# Mutational analysis of a nanobody against a Pseudomonas DUF4844 protein

Target, a DUF4844 domain-containing protein from Pseudomonas: MADKNTMLNAFLTRIEHLEGDDECLEPIKPALTALSNDILSHTDTPDTAFLLSRFEHCMHEINAFEDSIETVERESILEFLYALGDAVGLPSDDDYLEAWRGDW

Starting binder, a 125-residue nanobody (VHH): QVQLVESGGGVVQPGRSLRLSCAASGSIGLLANMGWYRQAPGKQRELVASIAIFLDSINYADSVKGRFTISRDNSKNTMYLQMNSLKPEDTAVYYCYAEFMEDPESPNFTLKTYWGQGTQVTVSS

The site is largely helical. Binder Leu30 in CDR1, Phe54 in CDR2 and Met101 in CDR3 gather around target Met7, while binder Phe109 lies against target Ala10, Phe11 and Arg14. Binder Asn33, Leu55 and Leu111 meet a second target segment, from Ala83 to Gly89, which includes the acidic Asp86. Residues are numbered sequentially along each chain, without an antibody numbering scheme.

All structures and binding changes described here are computed, and none is measured. Each variant is made from, and compared with, the best design so far, called the reference.

Variant 1. Under Ala32→Glu, the interface is predicted to become much weaker. Ala32 in CDR1 only grazes target Met7 and Ala87, and with glutamate the binder cannot be placed reliably. A long, charged side chain probably finds neither room nor a partner beside these nonpolar residues. The starting design remains the reference.

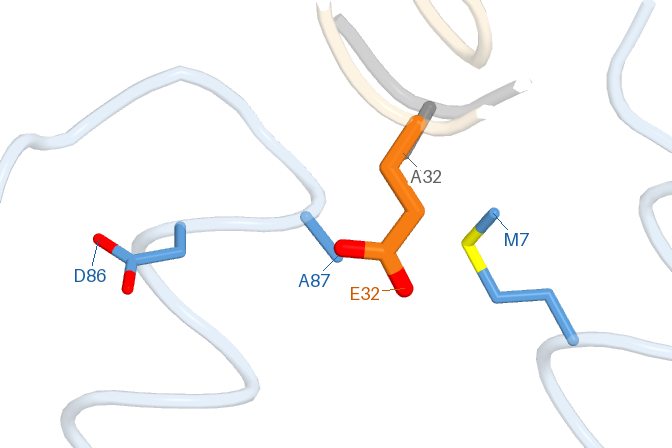
Ala32→Glu, with the old side chain in gray, the new one in orange, and target Met7, Asp86 and Ala87 in blue. Throughout, dashed lines are the polar contacts of just the one model drawn; the text follows the consensus of the predictions, so the two can differ.

Variant 2. Asn33→His weakens predicted binding. Asn33 in CDR1 forms hydrogen bonds to the target backbone at Asp86, Ala87 and Gly89, whereas histidine simply rests against Gly89. The compact amide appears to fit these backbone groups in a way the ring cannot reproduce, and the mutation is dropped.

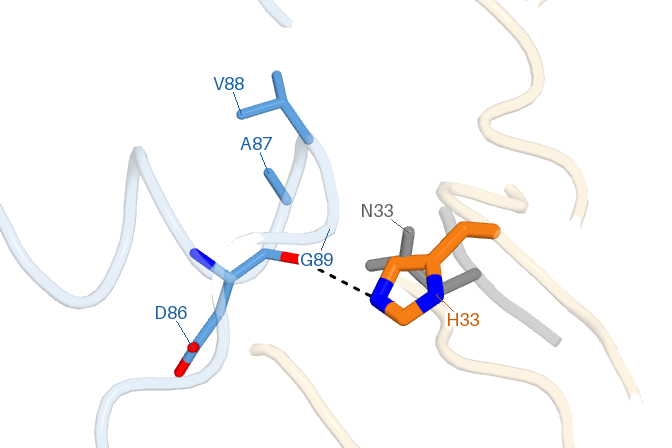
Asn33→His beside target Asp86, Ala87, Val88 and Gly89.

Variant 3. Following Leu30→Gln/Leu111→Val, the binder is expected to hold the target less tightly. Leu30 contacts target Asp3, Thr6 and Met7, and Leu111 in CDR3 covers target Ala83 and Ala87. The variant yields no dependable model of the complex. Added polarity at position 30 or shorter reach at position 111 could be responsible, but the effects cannot be separated. Neither mutation is kept.

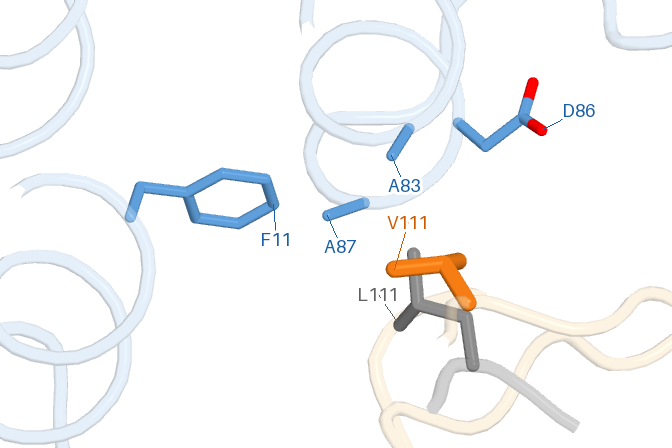
Leu111→Val near target Phe11, Ala83, Asp86 and Ala87.

Variant 4. The sequence containing Leu111→Tyr is predicted to bind more loosely. Tyrosine keeps the contact with target Ala83, adds a hydrogen bond to its backbone, and touches Asp86 instead of Ala87. Binder Ala52 also gains contact with target Val88. These additions apparently do not compensate for replacing leucine's fit over the small alanines with a bulky polar ring, and Leu111 stays.

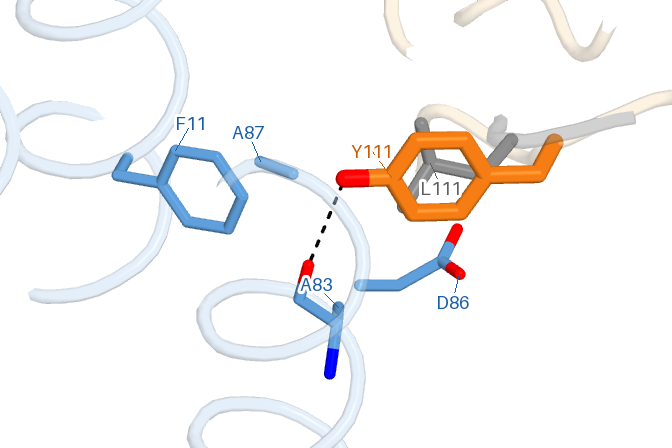
Leu111→Tyr with target Phe11, Ala83, Asp86 and Ala87.

Variant 5. Under Asn33→Arg, the modelled interface becomes weaker. Arginine forms a salt bridge with target Asp86 and bonds to the backbone of Asp86 and Leu90, but gives up asparagine's hydrogen bonds to Ala87 and Gly89. Elsewhere, binder Ala52 and Leu55 gain contacts, while Leu111 leaves target Ala87. As with histidine, the original hydrogen-bond geometry seems worth more than its replacement, even with a favorable charge pair. The reference is unchanged.

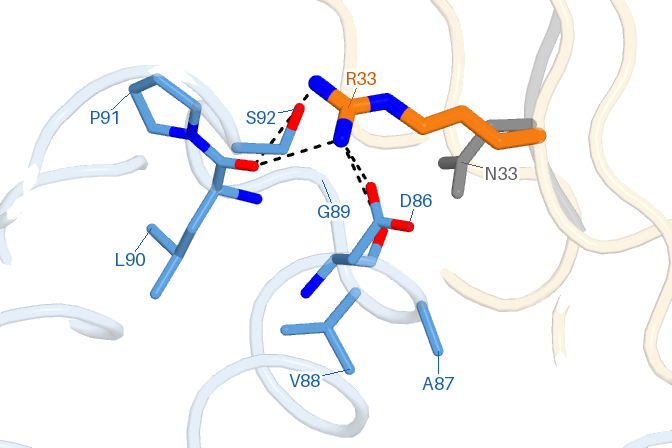
Asn33→Arg along the target segment from Asp86 to Ser92.

Variant 6. Leu111→Ile is computed to weaken binding. Isoleucine still contacts target Ala83 and Ala87 and also reaches Asp86, and binder Glu99 no longer sits close to the like charge of that aspartate. The contacts do not explain the loss. Leucine is retained.

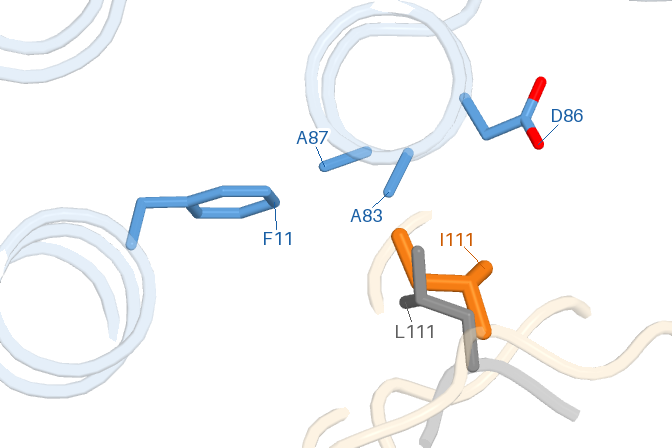
Leu111→Ile beside target Phe11, Ala83, Asp86 and Ala87.

Variant 7. Following Ser57→Ile/Phe109→Gln, the binder is predicted to bind far less tightly. Ser57 in CDR2 makes only marginal contact with target Thr45, while Phe109 in CDR3 lies against target Ala10, Phe11 and Arg14 and bonds to Arg14 through its own backbone. The variant's placement is uncertain. Losing the aromatic ring is a plausible cause, although the mutation at position 57 may contribute. Both are discarded.

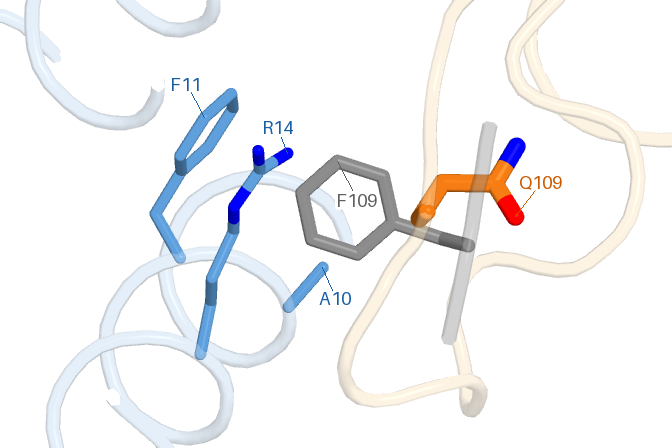
Phe109→Gln with target Ala10, Phe11 and Arg14.

Variant 8. The sequence containing Phe109→Met is expected to bind more loosely. No trustworthy structure shows whether methionine preserves the contacts with target Ala10, Phe11 and Arg14. Hydrophobicity alone seems insufficient here: a flat, rigid ring may suit the neighboring aromatic and arginine side chains better than a flexible chain does. Phe109 stays.

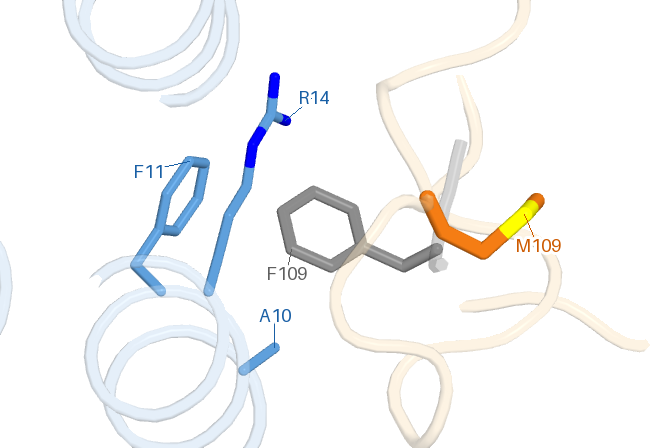
Phe109→Met near target Ala10, Phe11 and Arg14.

Variant 9. Under Leu55→Lys, the interface is predicted to weaken. Leu55 in CDR2 sits among target Pro46, Leu51 and Val88. Lysine keeps Pro46 and Val88 and reaches Ile39, bonding to its backbone, but loses Leu51; binder Leu111 also loses target Ala87. The hydrogen bond probably fails to repay the cost of bringing a charge into a nonpolar patch, and the reference stands.

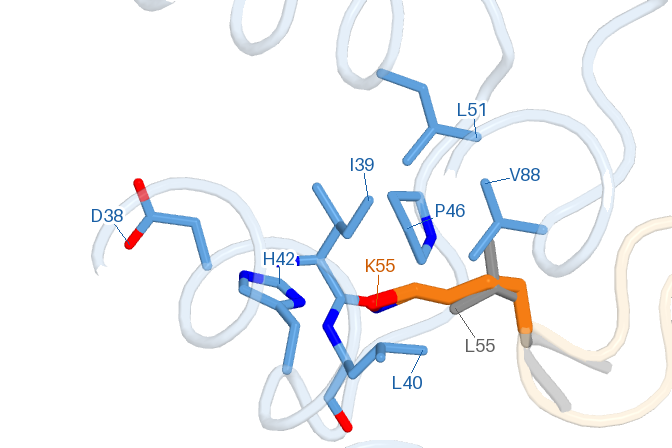
Leu55→Lys among target Ile39, Pro46, Leu51 and Val88.

Variant 10. Leu30→Asn greatly weakens predicted binding. Leucine lies across target Asp3, Thr6 and Met7, whereas the asparagine variant has no well-defined binding mode. A short polar amide is presumably a poor substitute against the methionine and the threonine methyl group. This agrees with variant 3, where glutamine occupies the same position alongside another mutation. Leu30 is kept.

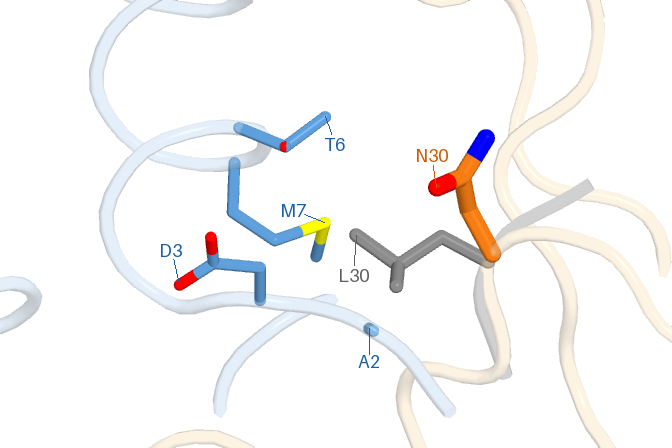
Leu30→Asn beside target Ala2, Asp3, Thr6 and Met7.

Variant 11. Following Glu99→Asp, the binder is computed to bind less tightly. Glu99 in CDR3 lies near the like charge of target Asp86, and the shorter aspartate makes no persistent target contact. Binder Leu111 gains contact with Asp86, while binder Pro107 loses target Thr13. Shortening the side chain may sacrifice reach while leaving an unhelpful negative charge in the region. The mutation is not adopted.

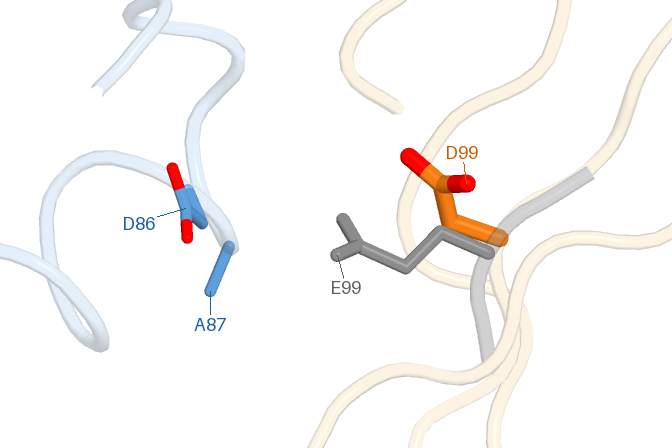
Glu99→Asp with target Asp86 and Ala87.

Variant 12. The sequence containing Phe54→Ser/Leu111→Thr is predicted to bind far more loosely. In the reference, Phe54 contacts target Lys4, Met7 and Leu40, and Leu111 contacts target Ala83 and Ala87. The variant cannot be positioned with confidence. Small hydroxyl-bearing side chains probably leave both patches poorly covered, though the share due to each is unknown. Neither mutation is carried forward.

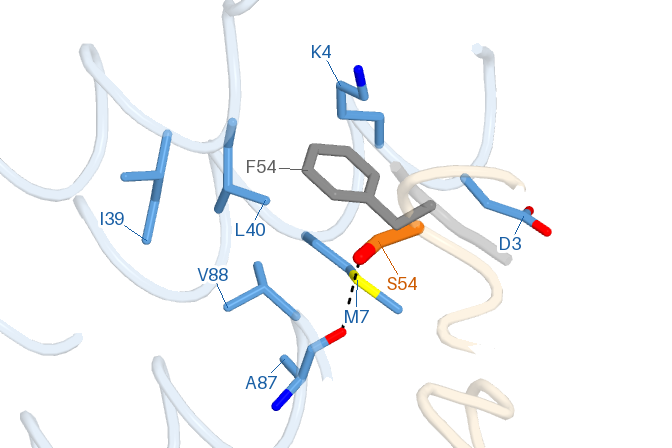
Phe54→Ser near target Lys4, Met7, Leu40 and Val88.

Variant 13. Under Glu99→Pro, the computed interface becomes weaker. Proline removes the negative charge and rests against target Asp86. Binder Tyr37 gains contact with target Pro91 and binder Ser57 bonds to the backbone of target Pro46, but binder Leu55 loses target Leu51. Proline's backbone constraints may shift the binder enough to outweigh any relief of repulsion. The starting design is still the reference.

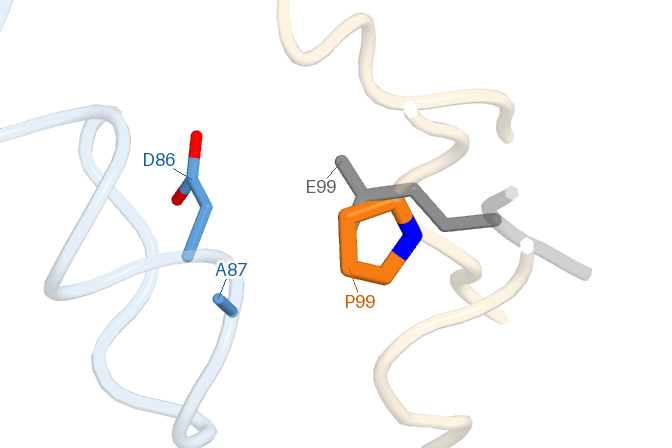
Glu99→Pro beside target Asp86 and Ala87.

Variant 14. Ala52→Ile improves predicted binding. Ala52 in CDR2 scarcely reaches target Val88 and Gly89, whereas isoleucine settles against Val88. A salt bridge also appears between binder Asp56 and target Lys4. The larger aliphatic side chain plausibly fills a gap and helps seat the surrounding loop. This variant becomes the reference.

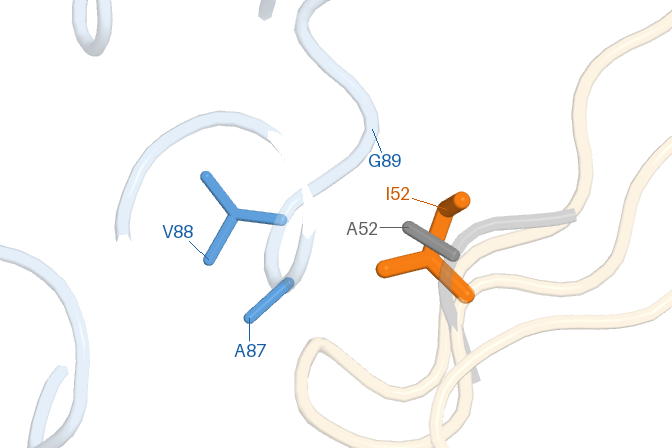
Ala52→Ile with target Ala87, Val88 and Gly89.

Variant 15. Following Phe54→Leu, the binder is expected to bind more tightly. Leucine preserves phenylalanine's contacts with target Lys4, Met7 and Leu40 and adds Ala87 and Val88, although the reference's hydrogen bond from the position 54 backbone to Lys4 is absent. The branched side chain may fit between these helices better than the flat ring while remaining hydrophobic. Leu54 joins Ile52 in the reference.

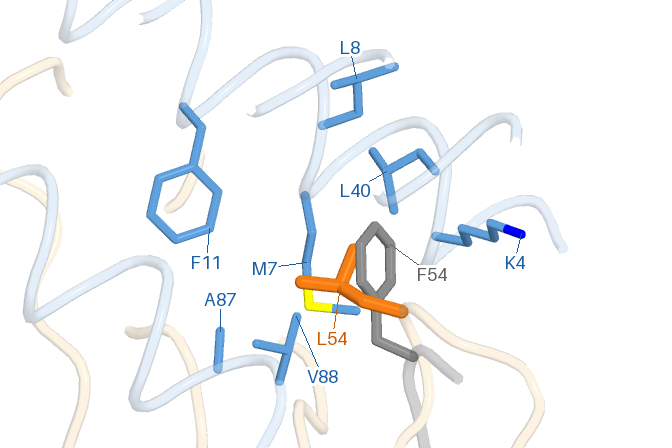
Phe54→Leu among target Lys4, Met7, Leu40, Ala87 and Val88.

Variant 16. The sequence containing Leu30→Val is predicted to bind about as tightly as the reference. Valine touches the same target residues, Asp3, Thr6 and Met7. Binder Pro104 gains contact with Thr6, while binder Leu54 loses its packing against target Lys4. Set beside the asparagine result, this suggests that nonpolar character matters more than exact length at position 30. With no clear gain, the reference keeps leucine.

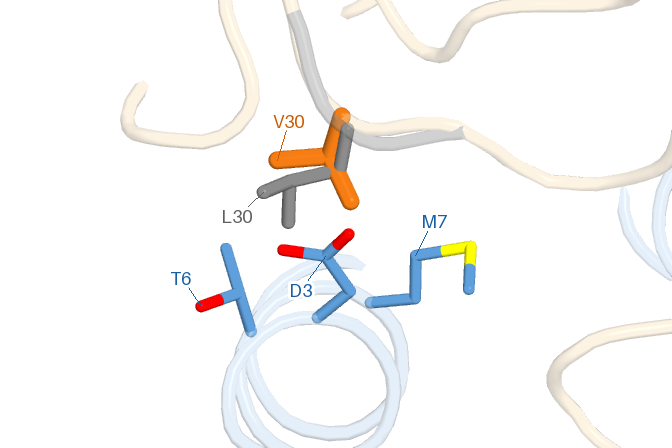
Leu30→Val beside target Asp3, Thr6 and Met7.

Variant 17. Under Ile28→Ala/Glu99→Leu, the interface is predicted to become stronger. Position 28 in CDR1 has no lasting target contact before or after. Leu99 maintains the packing that glutamate makes against target Asp86 in the reference, without the like charge, while binder Leu111 loses target Ala87. Relief of repulsion is a reasonable explanation, since leucine avoids both aspartate's charge and proline's rigidity, but neither mutation is tested alone. Both are carried forward.

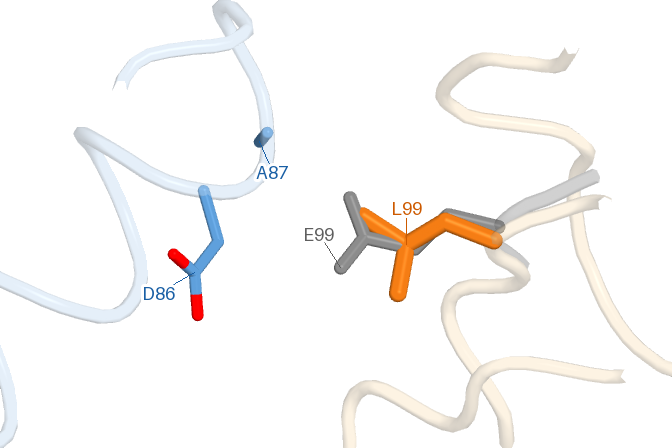
Glu99→Leu with target Asp86 and Ala87.

The best design overall is variant 17, which carries Ile28→Ala/Ala52→Ile/Phe54→Leu/Glu99→Leu. Its predicted binding is far better than that of the starting design, and its interface is modelled with confidence.

Final sequence: QVQLVESGGGVVQPGRSLRLSCAASGSAGLLANMGWYRQAPGKQRELVASIIILLDSINYADSVKGRFTISRDNSKNTMYLQMNSLKPEDTAVYYCYALFMEDPESPNFTLKTYWGQGTQVTVSS

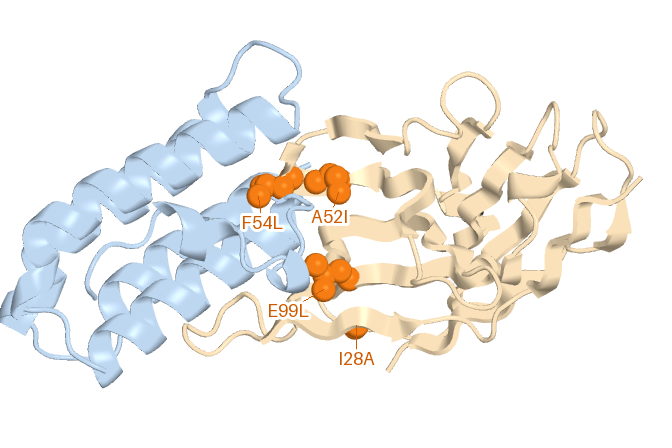
The final complex, with the target in pale blue, the binder in pale orange, and side chains that differ from the start as orange spheres.

The predictions favor a binder that covers the nonpolar surface around target Met7 and Val88 with well-fitted hydrophobic side chains. On the binder, this means leucine or valine at position 30, isoleucine at 52, and leucine at 54 and 55. In CDR3, they favor phenylalanine at 109 against target Ala10, Phe11 and Arg14, and leucine at 111 against target Ala83. Binder Ile53, Met101, Pro104 and Pro107 also contact the target in the final model, but alternatives to them are untested.

Near target Asp86, the preferred binder residues are Asn33, whose amide bonds to the target backbone, and an uncharged leucine at 99, although the latter is seen only together with Ala28. The final model also has salt bridges from binder Asp56 to target Lys4 and from binder framework Arg45 to target Asp93, whose contributions are not isolated.

The predictions disfavor glutamate at 32, lysine at 55, larger polar residues at 33, aspartate or proline at 99, and polar replacements for the hydrophobic contact residues. Shape appears to count as much as chemical class: even isoleucine at 111 or methionine at 109 lowers predicted binding, and a new hydrogen bond or salt bridge need not compensate for the fit it displaces.